# Substitutions in an antibody Fv directed at FliT

How do you bind a set of helices whose greasy side chains sit among long, charged ones? This site on the flagellar protein FliT from Burkholderiaceae posed that problem: L61, L65, I68, L72 and Y106 offered nonpolar surface, while R69, R79, K100 and R107 called for polar partners.

Target sequence: MNLKAEYFARYEALAAVSGRMLSAARGADWSALPELQDEFLRLVHGLKEADPGVALDESDLGRKLGLIRRILADDAAIRDLASPEVARLSALFEARRSTKVLTDLYRARG

Starting Fv: VH: EVKLEESGGGLVQPGGSMKLSCVASGFSFDDLIMNWVRQSPEKGLEWVAEIDDDDDDVVTYYAESVKGRFTISSDKSKRSVYLQMNNLRAEDTGIYFCSLGGLNLEYWGQGTLVTVSS VL: QAVVTQESALTTSPGETVTLTCRSSTGAVTNLIFVNWVQEKPDHLFTGLIGGTSSRFPGVPARFSGSLIGDKAALTITGAQTDDEAIYFCALLLGNSWVFGGGTKLTVL

Structure prediction before any mutation:
């Protein structure tokens, strides 16, 4: 109950940071991305520590996977906006681990 | 730019062994999840194996049809992923591709042909 | 063993909208199943188009879209071009394993 609410609050926070990164990219506010990326990775780390102890029913799992899809879509859109000709930004996006971490969370099923 | 290049295919007799390699560039190896996928006229595309090489943990997954015969491995210092194939059968014949794994099948190599024939 | 079924072939014309479908023998393709779409051109040139059921990978034209329609996954090409003539595979993530469909050969005449 309280654990489930906290679990999804963390996923919602992660999705919110992802959305802010996309907004920054759409507005060409590239200088905002390093701090947002740090916050994203910190939230991911907290989610990986909390994930094993929460029981999810089928509706909960649908909600979890829906949030993961939103973050994947944001990541794809950000990568599409960040042209490979922008070398400084390329290094920033190579360090981003959203696909790897989201795969790990998907597989935790838990 | 992400580039994946497979090698090591060729002709082998049933019961033989072969090792495939995939060299990858253009991304961080600390976040490596890689698949092997094969294509044959009889079965179309078939997922074979995946490796998630995460610093202190290596997790592997295999298709039931290859479990016990194939071993996927990686060497981060060589930017490479390998598929050791033992006790090969005619049904293992196909073009073997490496691709990025996990939730996305975004990037694919050009493939390497494996023919298992007496 | 899960079997993923696609149309074997479809024919369309430039400018038309065409929808390719992807069905699973294990039941409906729901939001609990991640879907990828992959394009094969000659000679065995594979390129990812869509991941996460509906998210286009970078560089993929906006005319490609992924969705769930009824019990199936769908790839829709809105305003098909002659260059879209290819074989299209869906892949379903079932547990920790990908299961591919047989591929749809799309002809654009």
């Amino acid at each position: 109950m309280n654990l489930k609410a906290e679990y999804f609050a963390r996923y919602e926070a992660l999705a919110a940071v992802s959305g802010r990164m996309l907004s920054a990219a759409r507005g060409a506010d590239w200088s905002a991305l390093p701090e947002l990326q740090d916050e994203f990775l910190r939230l991911v780390h907290g989610l990986k520590e909390a994930d094993p102890g929460v029981a999810l029913d089928e509706s909960d799992l649908g909600r979890k996977l829906g949030l993961i899809r939103r973050i994947l879509a944001d990541d794809a859109a950000i990568r599409d906006l960040a042209s490979p000709e922008v070398a400084r930004l390329s290094a920033l996006f190579e360090a981003r681990r959203s696909t790897k971490v989201l795969t790990d969370l998907y597989r935790a099923r838990g | 730019e992400v580039k994946l290049e497979e090698s090591g295919g060729g002709l082998v007799q049933p019961g033989g062994s072969m090792k495939l390699s995939c060299v990858a560039s253009g991304f961080s190896f600390d976040d490596l999840i890689m698949n092997w996928v094969r294509q044959s006229p009889e079965k179309g595309l078939e997922w074979v194996a995946e490796i998630d090489d995460d610093d202190d943990d290596v997790v592997t997954y295999y298709a039931e049809s290859v479990k016990g015969r194939f071993t996927i491995s990686s060497d981060k210092s060589k930017r490479s992923v390998y598929l050791q194939m033992n006790n090969l059968r005619a049904e293992d014949t196909g073009i073997y591709f490496c691709s990025l794994g996990g939730l996305n099948l975004e990037y694919w190599g050009q493939g390497t042909l494996v023919t298992v024939s007496s | 063993q899960a079997v993923v079924t696609q149309e074997s072939a479809l024919t369309t014309s430039p400018g038309e909208t065409v929808t390719l479908t992807c069905r699973s023998s294990t039941g409906a393709v729901t939001n609990l199943i991640f879907v990828n779409w992959v394009q094969e051109k000659p000679d065995h040139l594979f390129t990812g188009l869509i991941g996460g059921t509906s998210s286009r990978f970078p560089g993929v034209p906006a005319r490609f879209s992924g969705s769930l329609i009824g019990d199936k996954a769908a790839l829709t090409i809105t305003g098909a071009q002659t260059d879209d003539e290819a074989i299209y595979f869906c892949a379903l993530l079932l547990g920790n394993s990908w299961v591919f469909g047989g591929g749809t050969k799309l002809t654009v005449l």

All structures here were model-generated, and their effects on binding were predicted rather than measured. H: and L: mark the binder's heavy and light chains, numbered sequentially rather than by an antibody scheme; unprefixed residues belong to the target. Each variant was made from and compared with the reference, the best design up to that point.

## F to Y at position L:34

In CDR-L1, L:F34 lay against L65, I68, R69, L72 and Y106. With tyrosine there, the variant ranked far lower, and no binding mode could be assigned with confidence. The added hydroxyl may have lacked room or a partner in this largely nonpolar patch.

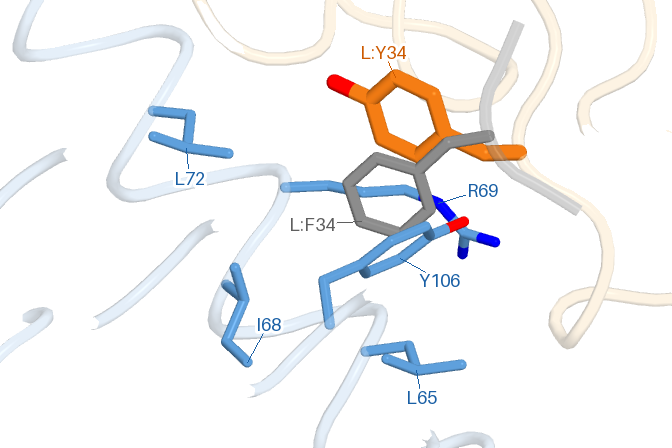
F to Y at position L:34 beside L65, I68, R69, L72 and Y106, with the old side chain gray, the new one orange and target residues blue. Here and below, any dashes link polar atoms that lie close in one sampled model; the text counts only contacts that most of the models share.

## L to G at position H:103, N to F at position L:31, T to D at position L:53

H:L103, in CDR-H3, touched L72, L102, T103 and Y106, and its backbone hydrogen-bonded to T103. L:N31 bonded to R69 through backbone, and L:T53 also hydrogen-bonded to it. The modelled interface deteriorated sharply, leaving the pose uncertain. Losing leucine's nonpolar bulk was a plausible cause, though the other substitutions could have contributed.

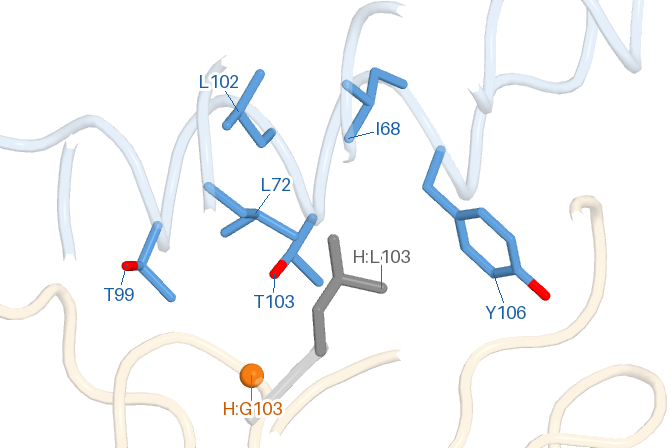
L to G at position H:103, overlaid on the earlier pose near L72, L102, T103 and Y106.

## L to I at position H:103, L to I at position L:32, I to M at position L:33

Besides H:L103, this variant replaced L:L32, which met E58, L61 and L65, and L:I33, which made a backbone hydrogen bond to R69. It ranked far below the reference, with no dependable pose. All the substitutions preserved hydrophobicity, so shape may have mattered: isoleucine branches closer to the backbone than leucine.

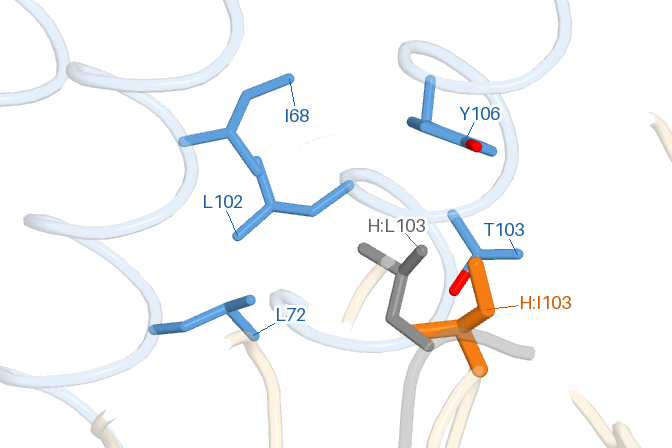
L to I at position H:103, superimposed on the earlier pose beside L72, L102, T103 and Y106.

## I to L at position H:33, F to Q at position L:34, G to D at position L:95

H:I33 rested against K100 and T103, L:F34 occupied its nonpolar patch, and L:G95 grazed Y106 and R109. The combination was expected to hurt binding badly, and its placement was unresolved. A polar amide probably replaced the phenyl ring poorly, but was not tested alone.

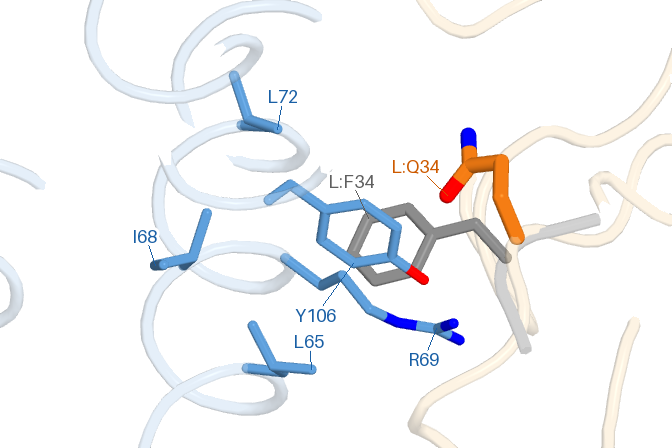
F to Q at position L:34, with L65, I68, R69, L72 and Y106.

## Y to D at position H:107

H:Y107, in CDR-H3, only brushed R79. With aspartate the modelled interface improved, and this variant became the reference. H:D107 formed a salt bridge with R96, while H:D52 gained packing against K100. A carboxylate likely suited these basic surroundings better than a little-used aromatic ring.

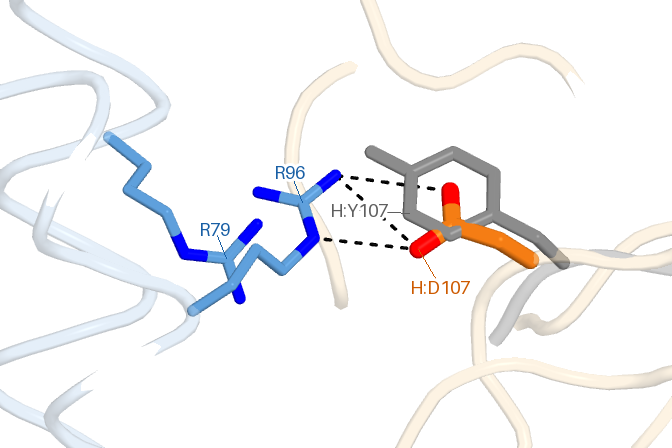
Y to D at position H:107, shown with R79 and R96.

## L to P at position H:103

This substitution altered only the leucine that had combined nonpolar packing with a backbone bond to T103. The variant ranked much lower and could not be placed reliably. Proline shortens the side chain's reach and constrains the backbone, so it may have disturbed both roles.

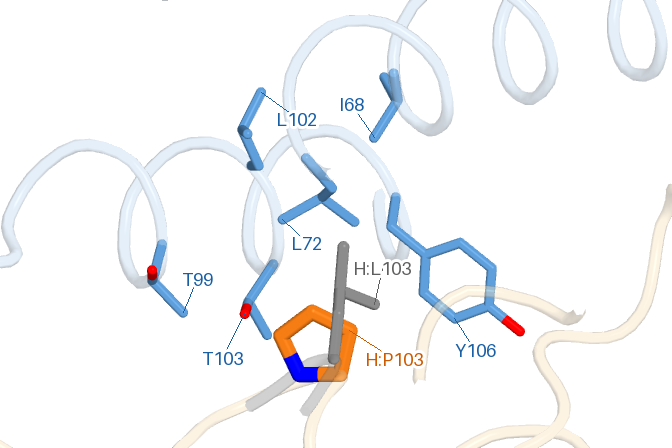
L to P at position H:103, near L72, L102, T103 and Y106.

## D to L at position H:31, P to F at position L:58, L to V at position L:93

H:D31 paired with R97 and touched K100, L:P58 met R79 and D80, and L:L93 contacted Y106. Predicted binding suffered greatly, and no convincing pose emerged. Removing an acid from a basic area could have been costly, as could either change in side-chain size.

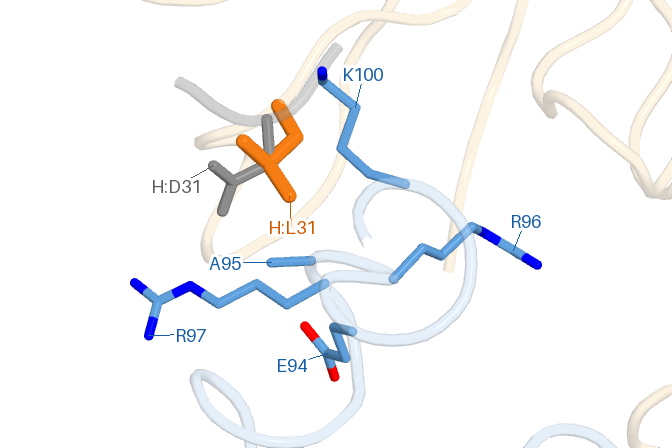
D to L at position H:31, with E94, R96, R97 and K100.

## G to Q at position H:102, L to K at position L:32, T to W at position L:53

H:G102 skimmed T99 and T103, L:L32 lay against E58 and L61, and L:T53 now had only slight contact with R69. This set ranked far lower, without a trustworthy pose. Crowding by the larger residues, or a charge beside L61, might have been responsible.

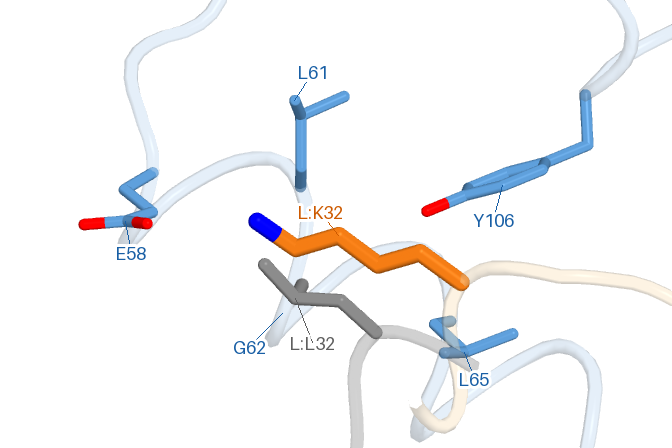
L to K at position L:32, near E58, L61 and L65.

## F to G at position L:34

Here the ring contacting L65, I68, R69, L72 and Y106 was removed outright. The modelled interface deteriorated severely. L:G34 made no lasting contact, L:N31 lost its bond to R69, and L:L32 left E58 and L61. L:I33 picked up L65 and I68, evidently without compensating. The ring probably both filled the patch and positioned its loop.

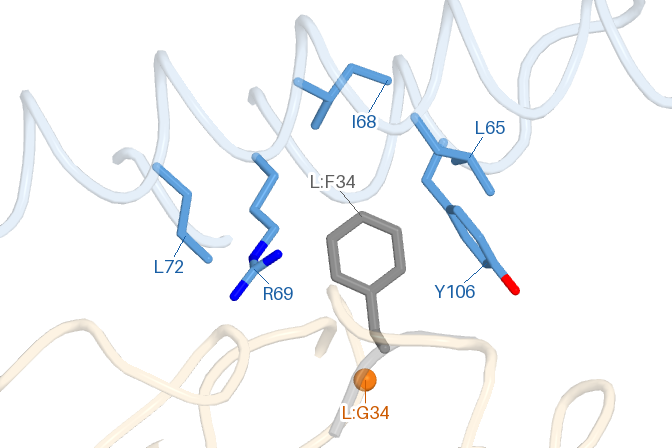
F to G at position L:34, facing L65, I68, R69, L72 and Y106.

## L to A at position H:100

H:L100 leaned against R96. The alanine variant ranked about level with the reference, which was kept. H:A100 scarcely reached R96, suggesting that this packing contributed little.

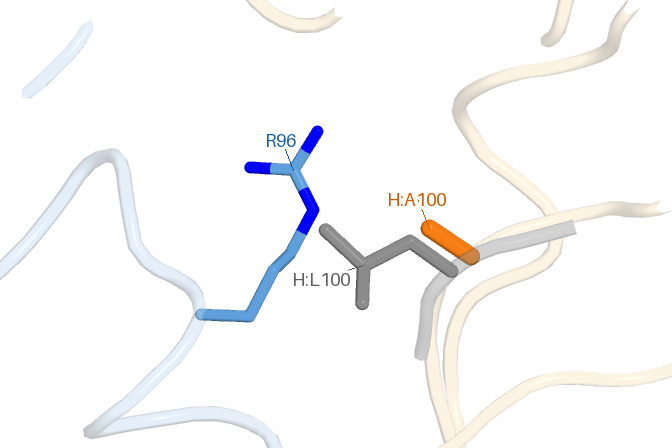
L to A at position H:100, next to R96.

## G to Q at position H:101, G to A at position L:52, S to T at position L:55

H:G101 lightly touched T99; in CDR-L2, L:G52 made a backbone bond to R69 and L:S55 contacted A73. Together the substitutions were expected to help, and all were carried into the new reference.

H:Q101 nestled against T99, L:A52 added packing to its R69 bond, and L:T55 stayed on A73. L:I33 regained a backbone bond to R69, although H:L103 and L:F34 lost L72, and H:D52 lost its packing with K100. The extra atoms may have filled small gaps, but no single substitution could be credited.

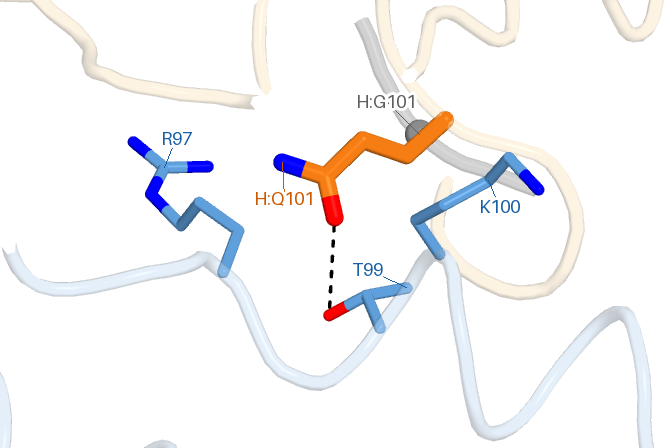
G to Q at position H:101, with R97, T99 and K100.

## L to S at position L:32

L:L32 was still resting on E58 and L61. Serine ranked lower, making only glancing contacts with L65, R69 and Y106. It was probably too short and polar to cover L61 as leucine had.

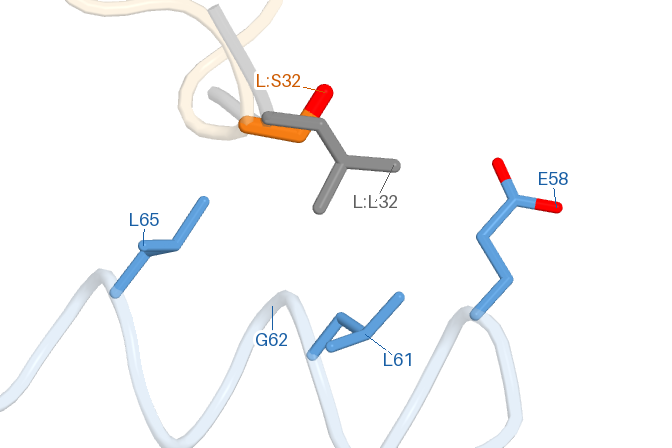
L to S at position L:32, beside E58, L61 and L65.

## D to Y at position H:52

H:D52, in CDR-H2, formed a salt bridge with K100 but sat near the like-charged D104. Tyrosine was expected to hurt binding. The Fv adopted a different pose, with H:Y52 against L65 and I68. The salt bridge may have helped orient the Fv, outweighing the nearby repulsion.

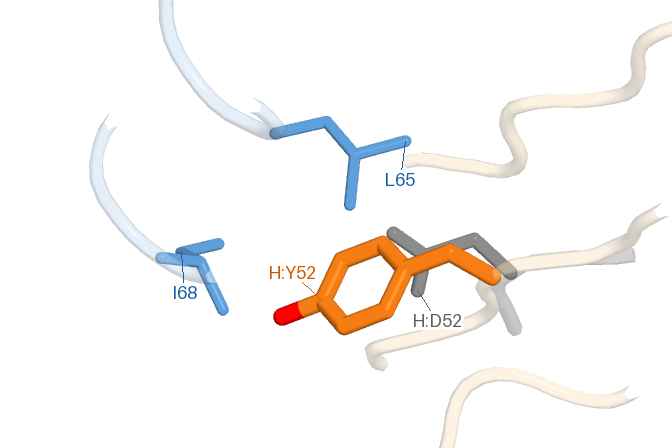
D to Y at position H:52 near L65 and I68, with the old binder overlaid on the new pose.

## F to K at position H:29

H:F29, in CDR-H1, had no persistent target contact. With lysine, the modelled interface deteriorated. H:K29 made no stable contact either, but H:N104 lost its hydrogen bond and packing with T99, while L:P58 gained A76. The effect seemed indirect; perhaps phenylalanine supported the loop from within.

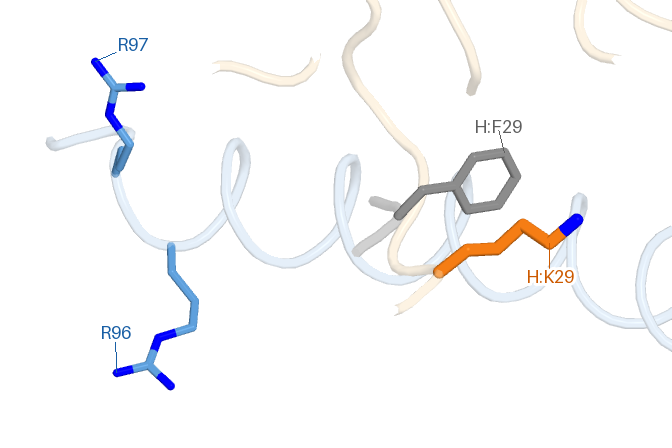
F to K at position H:29, shown with R96 and R97.

## I to D at position H:33, N to D at position H:104, A to G at position L:52

H:I33 contacted K100 and T103, H:N104 touched and hydrogen-bonded to T99, and L:A52 did likewise with R69. The variant ranked lower. H:D33 kept K100 and gained a salt bridge to R107, and L:P58 reached A76. However, H:D33 lost T103, H:D104 lost the T99 hydrogen bond, and L:G52 retained only its backbone bond. The new charge pair apparently could not repay those losses.

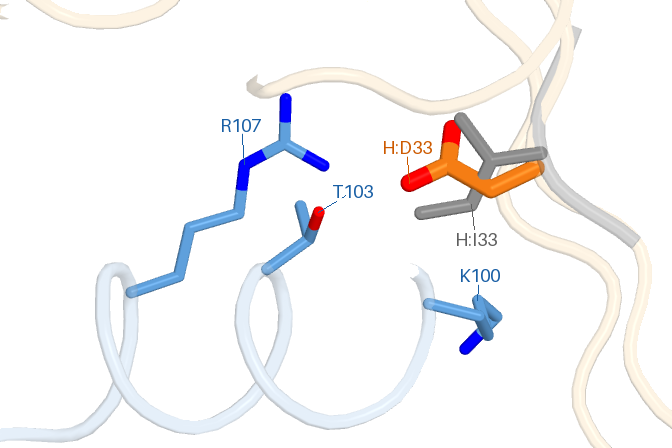
I to D at position H:33, among K100, T103 and R107.

## S to P at position H:28, L to M at position L:32, L to K at position L:93

H:S28 touched E94, L:L32 met E58 and L61, and L:L93 lay against Y106. The modelled interface deteriorated greatly. H:P28 lost steady contact, L:M32 shifted to L61 and L65, and H:N104 let go of T99. L:K93 still reached Y106 but brought positive charge close to R107, a plausible contributor.

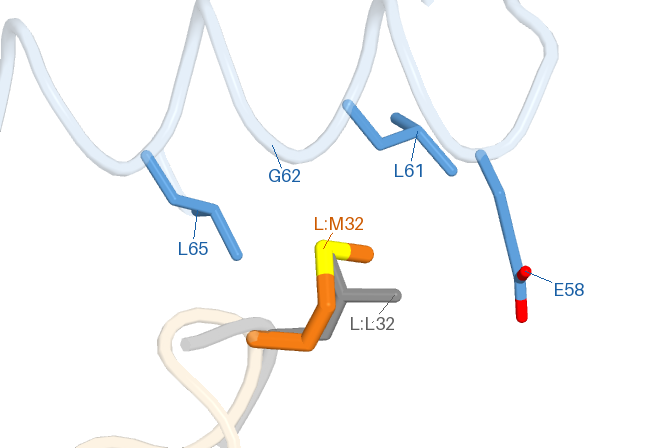
L to M at position L:32, with E58, L61 and L65.

## S to L at position H:28, L to Y at position H:32, F to L at position L:34

H:S28 met E94, H:L32 grazed K100, and L:F34 contacted L65, R69 and Y106. This combination ranked below the reference. H:L28 and H:Y32 only brushed E94 and K100, respectively, and L:L34 lost L65. H:Q101's packing and H:N104's hydrogen bond with T99 also disappeared, though L:P58 gained A76. Leucine perhaps replaced the ring incompletely, but the causes could not be separated.

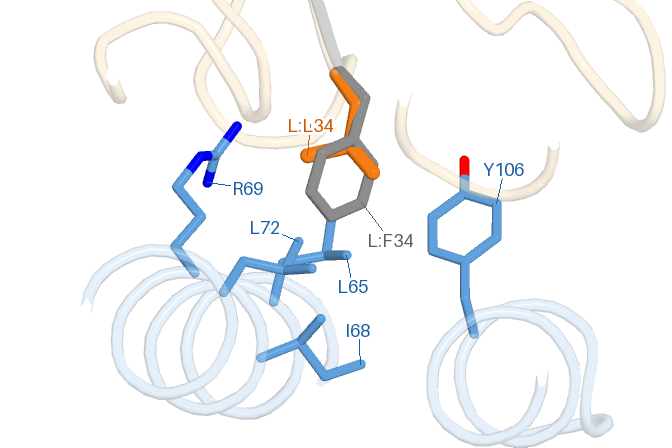
F to L at position L:34, beside L65, I68, R69, L72 and Y106.

## L to S at position H:103, R to L at position L:56, L to F at position L:93

H:L103 bonded to T103 and covered it and Y106, L:R56 skimmed A76, and L:L93 touched Y106. These substitutions were expected to hurt considerably, and the pose was left undetermined. Shrinking one neighbor of Y106 while enlarging another may have spoiled the fit.

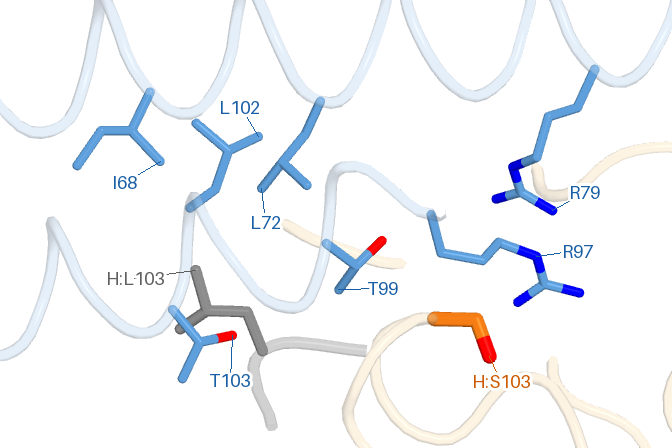
L to S at position H:103, laid onto the earlier pose near L72, T99, L102 and T103.

## The resulting design

The best design overall combined Y to D at position H:107, G to Q at position H:101, G to A at position L:52 and S to T at position L:55.

Final Fv: VH: EVKLEESGGGLVQPGGSMKLSCVASGFSFDDLIMNWVRQSPEKGLEWVAEIDDDDDDVVTYYAESVKGRFTISSDKSKRSVYLQMNNLRAEDTGIYFCSLQGLNLEDWGQGTLVTVSS VL: QAVVTQESALTTSPGETVTLTCRSSTGAVTNLIFVNWVQEKPDHLFTGLIGATSTRFPGVPARFSGSLIGDKAALTITGAQTDDEAIYFCALLLGNSWVFGGGTKLTVL

It ranked far above the start, with moderate confidence in the predicted interface. The H:D107 salt bridge to R96 was not among its final contacts, so that pairing remained a tentative explanation.

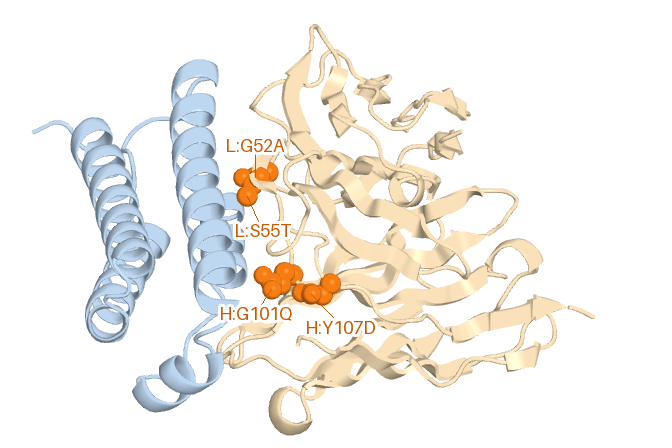
The final complex, with the target pale blue, the binder pale orange and side chains that differ from the start as orange spheres.

## What this target wants from a binder

The predictions favored well-fitted nonpolar side chains: phenylalanine at L:34 against L65, R69 and Y106, leucine at H:103 against T103 and Y106, and leucine at L:32 against L61. Leucine at L:93 also met Y106, though it was never changed alone.

Around these, the favored design used acids: H:E50 for R107, H:D52 and H:D54 for K100, and H:E106 for R79, with aspartate preferred to tyrosine at H:107. It held R69 through backbone hydrogen bonds from L:31, L:33 and L:52, and T99 through H:Q101 and H:N104. The larger residues at H:101, L:52 and L:55 were favored as a set.

The predictions argued against shrinking the nonpolar anchors or making them polar, even by one hydroxyl at L:34. They also disfavored proline at H:103, tyrosine at H:52, lysine at the non-contacting H:29 and, less certainly, positive charge near R107.